Engineer: The target is human Protein NipSnap homolog 3A: MLVLRSALTRALASRTLAPQMCSSFATGPRQYDGIFYEFRSYYLKPSKMNEFLENFEKNAHLRTAHSELVGYWSVEFGGRMNTVFHIWKYDNFAHRTEVRKALAKDKEWQEQFLIPNLALIDKQESEITYLVPWCKLEKPPKEGVYELATFQMKPGGPALWGDAFKRAVHAHVNLGYTKLVGVFHTEYGALNRVHVLWWNESADSRAAGRHKSHEDPRVVAAVRESVNYLVSQQNMLLIPTSFSPLK

The starting minibinder is: GRSLDLDVDGFLPEAAPIIREYFSRLSRDQQRRFFRALFGIDDDEDDDDVDEDIDAFLESLRQGRLNRFRLRR

A model of the two together, with the target as the first chain:
């Protein structure tokens, strides 16, 4: 009696029903677990880009001792000049609060990097995102270039446009010219914003694949379906730094 | 004129003791160069009023105060 109910309960708990039913941003196997990704952009003063990157490379271990760096890039095209873009992973908001307090009290971090390099930064921006439940962060097979495609969607949320968006992403993945690294939706920043991080072997291979994608019937159909929910989009070419975990 | 609020993200309140100690080890000229760079003021600009404002702020910082700072420019 209790044994049969317990076995059924364990079977239901171990199945994919809960992850699929818990997704607020299209169906997927992964349940909400508190993990989020902070997107950061630093706009550096002209002529200070190399100095900043050299200083961070030397001292990155002081920062990554506190929390996980996902990737670190320079913005080559499609964004403001002299910009670095970097992504940090946190277990939850309490964890981020603890990390920030620890960094503030870390004399070595403050003295070796933060204070001396503050004057090199012109502006900072950040955004809090969640990884969509149907994707995992995947490390590419080799070094290449990255693309951050940012989509501003109409109000109504992922319940309205999420499945169409997922189909459009999968149509591009199935062409094989690009590799999906992750899809992130904004929690703090502009709502209904989605970021897609792509990897390509080179900017030229991406350009060739992109031109061919415009003729692919599945891509065309997915774009026609999703464009009704799209307000605007922007693309940035990202070049990984030597110390980026995603190269 | 320029206005810079030094209680923004770059100077976290919990870091104030470390910030004061770091600057206490610098010469006055190094402190001036740092804050001129922070405000985007070229080292070859002849602006004694800016240096005077920086010196007043640095004295406030040595006294254990992290106050708002505003350039007269």

Analyst: Every structure and binding outcome here is a computed prediction, not a measurement.

Engineer: Do the binder mutations E14M, I18R and F23A weaken or strengthen binding?

Analyst: They weaken predicted binding, and no reliable pose emerges. In the starting binder's first helix, E14 only grazes the target, I18 rests against target K105, K107 and Q110, and F23 meets target I115. Arginine near those lysines may be repelled, and alanine probably gives up hydrophobic contact.

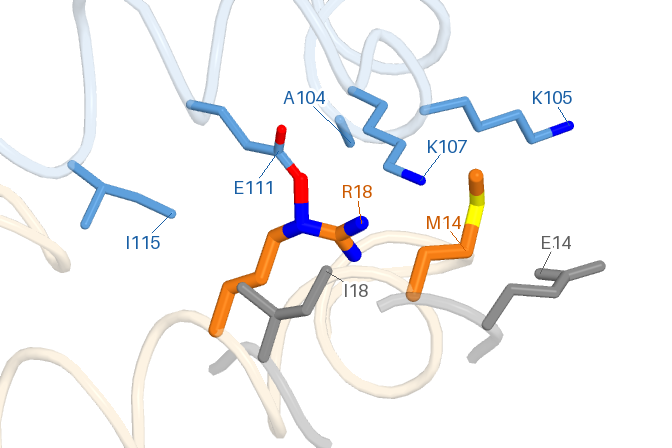
I18R and E14M, old binder overlaid on the new pose, with old side chains gray, new ones orange and target A104, K105, K107, E111 and I115 blue. Only one of the repeated predictions is pictured each time, with dashes for its possible hydrogen bonds; a bond that most other predictions lack is treated as absent in the text.

Engineer: Does the A15V, I19M, F34W variant weaken or strengthen the association?

Analyst: Neither, in the prediction. V15 reaches target Q110 as well as A104, M19 keeps target I115, and second-helix W34 hydrogen-bonds to that isoleucine's backbone. But the binder shifts, losing contacts that include its A37 backbone bond to target K45, so gains and losses may cancel.

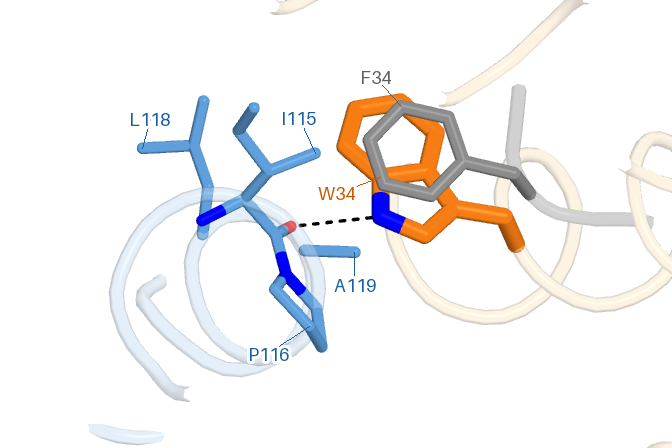
F34W with target I115, P116, L118 and A119.

Engineer: Do G10W, I18D and R25Q strengthen the binder's hold?

Analyst: No, predicted binding gets weaker, and the placement is uncertain. Loop residue G10, which only brushes target L114, becomes bulky, I18 loses its hydrophobic side chain, and R25 loses the charge that pairs with target E111. Any of these could contribute.

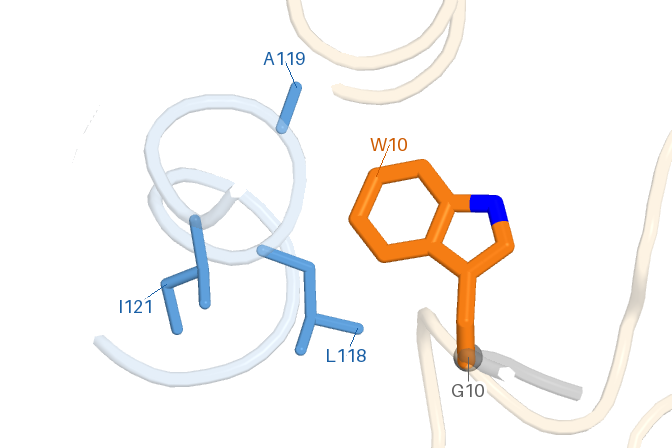
G10W, old binder overlaid on the new pose, with target L118, A119 and I121.

Engineer: Might the A15S, I19V variant be expected to bind more poorly?

Analyst: No, it is expected to bind better, and it becomes the template for further mutations. Binder position 15 still touches target A104, and 19 still touches target I115, so the contacts don't explain the gain.

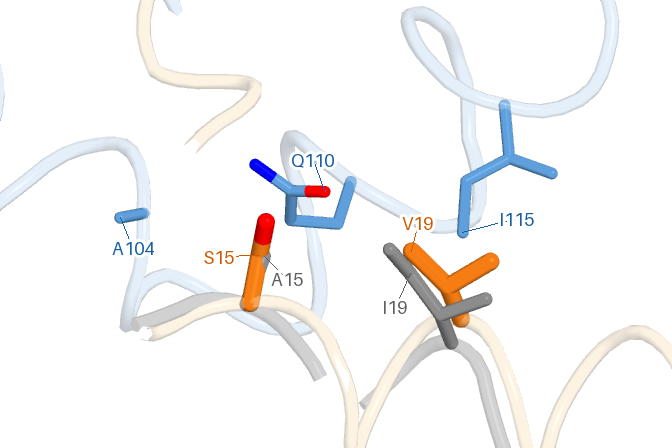
A15S and I19V with target A104, Q110 and I115.

Engineer: Do L12E, S15A and V19M weaken or strengthen binding?

Analyst: They strengthen modelled binding, and this becomes the template. Binder positions 15 and 19 keep their partners. In the loop before the first helix, E12 retains leucine's contacts with target R100 and A104 and adds a salt bridge to R100. Binder D9 also pairs with that arginine, and V8 gains a backbone hydrogen bond to it. This network plausibly helps, though no mutation is isolated.

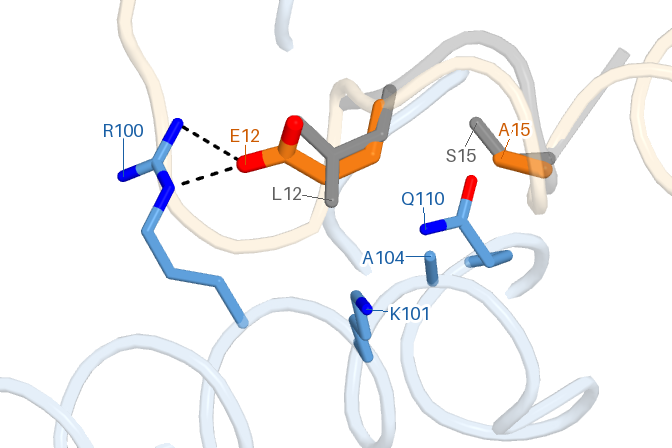
L12E and S15A with target R100, K101, A104 and Q110.

Engineer: Does the F11L, G40D, E45V variant weaken or strengthen the association?

Analyst: It is predicted to do neither, so the template stays. Loop residue L11 touches target L114 and L118, where phenylalanine touches only L118, but binder V8 loses its bond to target R100. Binder loop positions 40 and 45 make no lasting contact before or after.

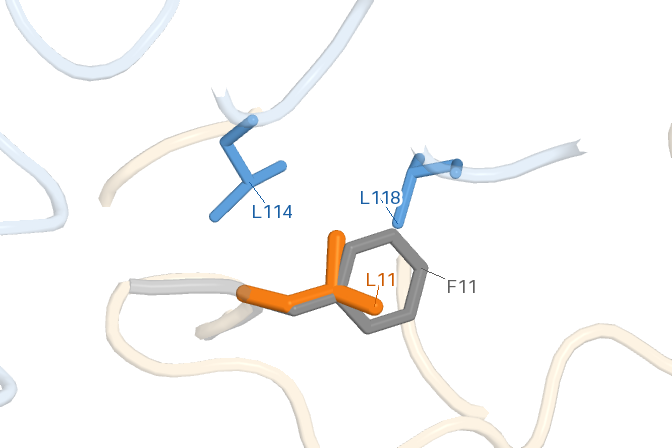
F11L with target L114 and L118.

Engineer: Does F11L with R20H and D42S strengthen the hold?

Analyst: No, computed binding stays roughly level. L11 again adds target L114 while binder V8 lets go of target Y42 and R100. Binder positions 20, in the first helix, and 42, in a loop, remain without a steady partner.

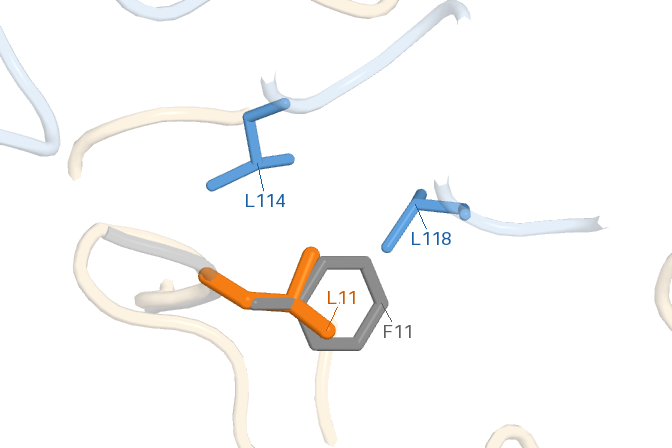
F11L beside target L114 and L118.

Engineer: Might F11L with R20H and L71P bind more poorly?

Analyst: No, similar binding is expected. L11 spans the same two target leucines, and binder positions 20 and 71 stay unengaged. Binder R2 gains a salt bridge to target D122, perhaps offset by binder F34 leaving target I115.

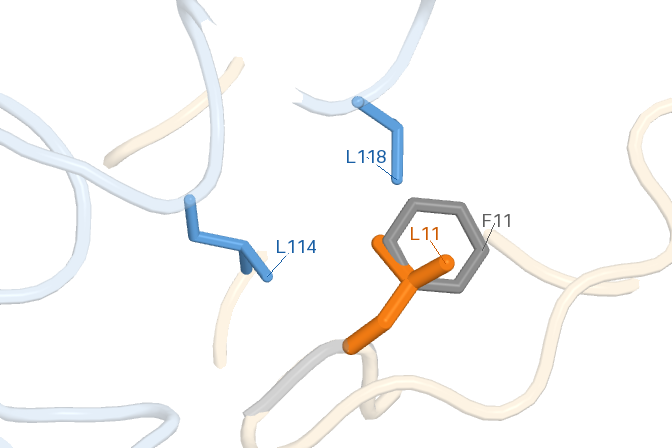
F11L and target residues L114 and L118.

Engineer: Do D9L, E12W and R25V weaken or strengthen binding?

Analyst: They weaken predicted binding greatly, leaving no dependable pose. In the template, D9 forms salt bridges with target R63 and R100, E12 with target R100, and R25 with target E111. Hydrophobic replacements cannot make these pairs, which suggests that the charges matter as a group.

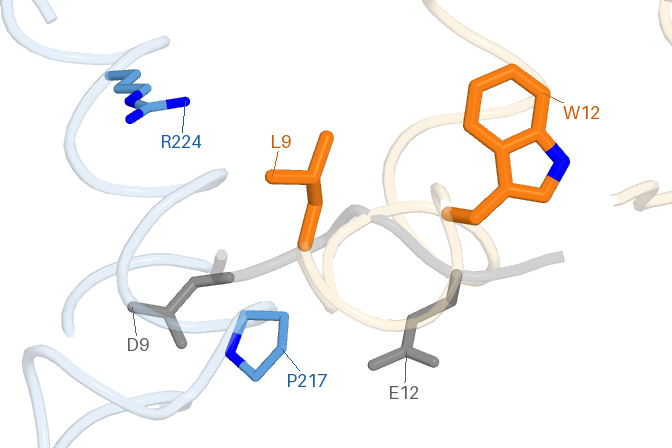
D9L and E12W, old binder overlaid on the new pose, with target P217 and R224.

Engineer: Does the D9I, A15W, M19Y variant weaken or strengthen the association?

Analyst: It weakens it sharply in the prediction, and the new contacts are uncertain. D9 again loses the charge that suits the target's arginines. Large rings may also fit poorly where binder A15 meets target A104 and binder M19 meets target I115.

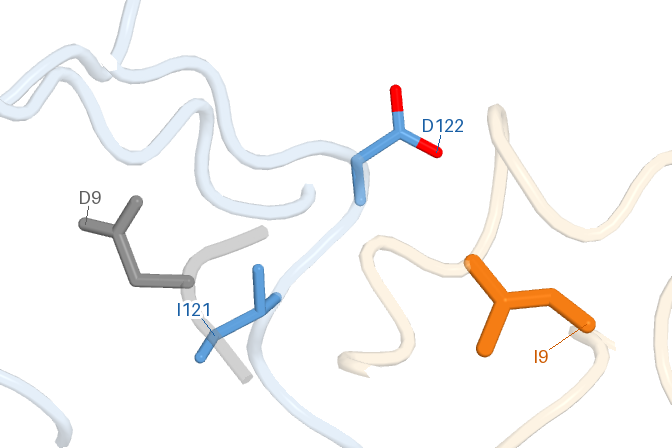
D9I, old binder overlaid on the new pose, with target I121 and D122.

Engineer: Do V8E, D9K and A15F strengthen the hold?

Analyst: No, modelled binding gets weaker, and the binder shifts. Its position 8 trades target Y42, L114 and R100 for a backbone bond with Q124. K9 leaves the target's arginines, plausibly repelled, and lands near another positive charge, target K45. F15 touches more of the target than alanine does, adding L103, Q110 and L114, but that evidently doesn't compensate.

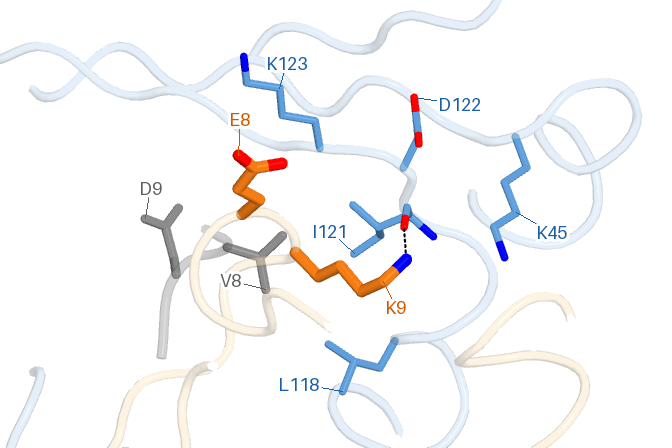
D9K and V8E with target K45, L118, I121, D122 and K123.

Engineer: Might the V8I, E12S, M19F variant bind more poorly?

Analyst: Yes, far poorer binding is expected, with no trustworthy pose. Serine cannot keep E12's salt bridge to target R100. Extra bulk might also disturb binder position 8 against target Y42 and L114, or 19 against target I115.

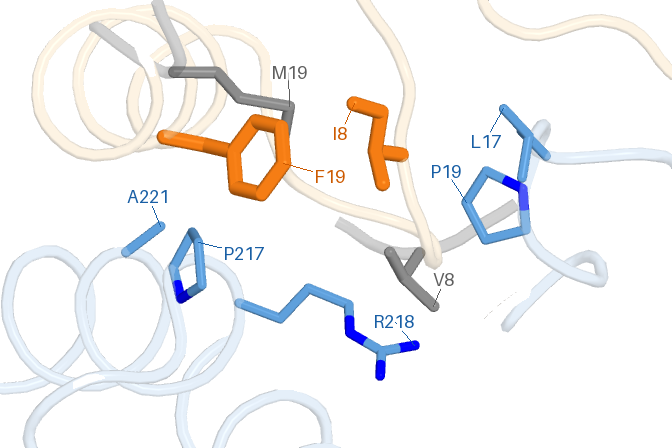
V8I and M19F, old binder overlaid on the new pose, with target L17, P19, P217, R218 and A221.

Engineer: Do D7N and A15F weaken or strengthen binding?

Analyst: They weaken computed binding greatly. Loop residue D7 forms salt bridges with target R40 and R100, whereas neutral N7 finds no stable partner. F15 again reaches beyond target A104, and the binder again shifts. Lost charge, a ring displacing the helix, or both could be responsible.

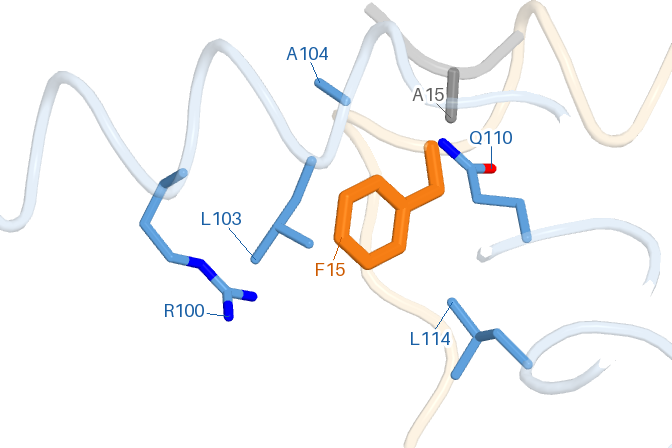
A15F with target R100, L103, A104, Q110 and L114.

Engineer: Does the F11L, R20H, G40D variant weaken or strengthen the association?

Analyst: It strengthens it slightly in the prediction and becomes the template. L11 adds target L114, and H20 stays unengaged. Unlike glycine, D40 forms a salt bridge with target K45, though it also lies near the target's negative D122. That bridge may help, since it is absent from the earlier, neutral G40D trial, but the credit can't be assigned to one mutation.

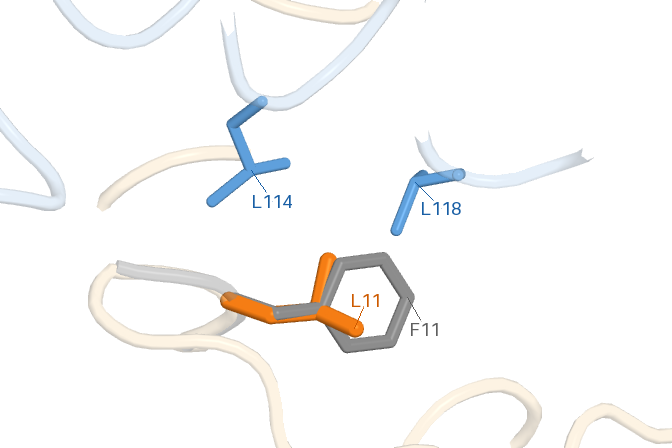
F11L alongside target L114 and L118.

Engineer: Do D29E, R33E and F34H strengthen the hold?

Analyst: No, predicted binding stays about where it is, and the template is kept. In the binder's second helix, positions 29 and 33 have no steady contact either way. H34 preserves phenylalanine's contact with target I115 and adds a hydrogen bond to its backbone, without evident benefit.

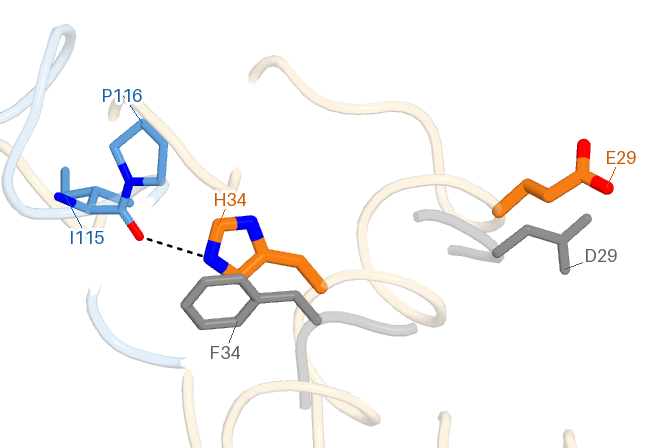
F34H and D29E with target I115 and P116.

Engineer: Where does that leave the design?

Analyst: The overall best carries F11L, L12E, I19M, R20H and G40D. It is predicted to bind far better than the start, with moderate confidence in its interface.

Its sequence is: GRSLDLDVDGLEPEAAPIMHEYFSRLSRDQQRRFFRALFDIDDDEDDDDVDEDIDAFLESLRQGRLNRFRLRR

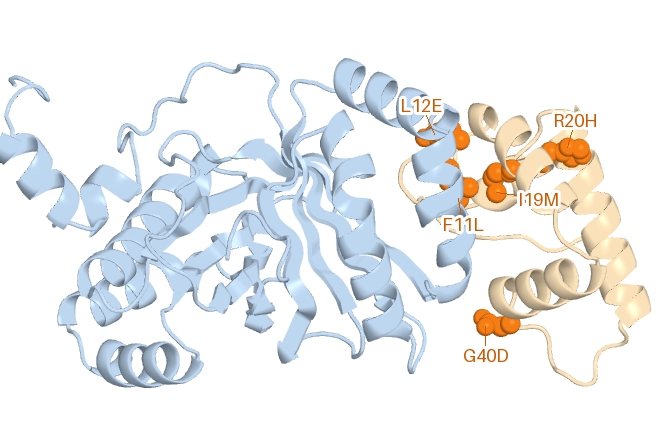
The final complex, with the target pale blue, the binder pale orange and side chains that differ from the start as orange spheres.

Engineer: What does this target want from a binder?

Analyst: The predictions favor acidic side chains at binder positions 7, 9 and 12, facing target R40, R63 and R100. Between them, hydrophobic V8 and L11 cover target L114 and L118, although phenylalanine also serves at 11.

Along the first helix, they favor a small residue at 15 against target A104, isoleucine at 18, and methionine or valine at 19. That last position joins binder Y22, F23 and F34 around target I115, and 34 appears to tolerate other rings. Binder E21, R25 and D40 add charge pairs with target K107, E111 and K45, respectively.

The predictions argue against removing or reversing the loop's negative charges, charging position 18, neutralizing 25, or placing aromatic rings at 15 or 19. Because the mutations come in groups, each of these preferences is an inference.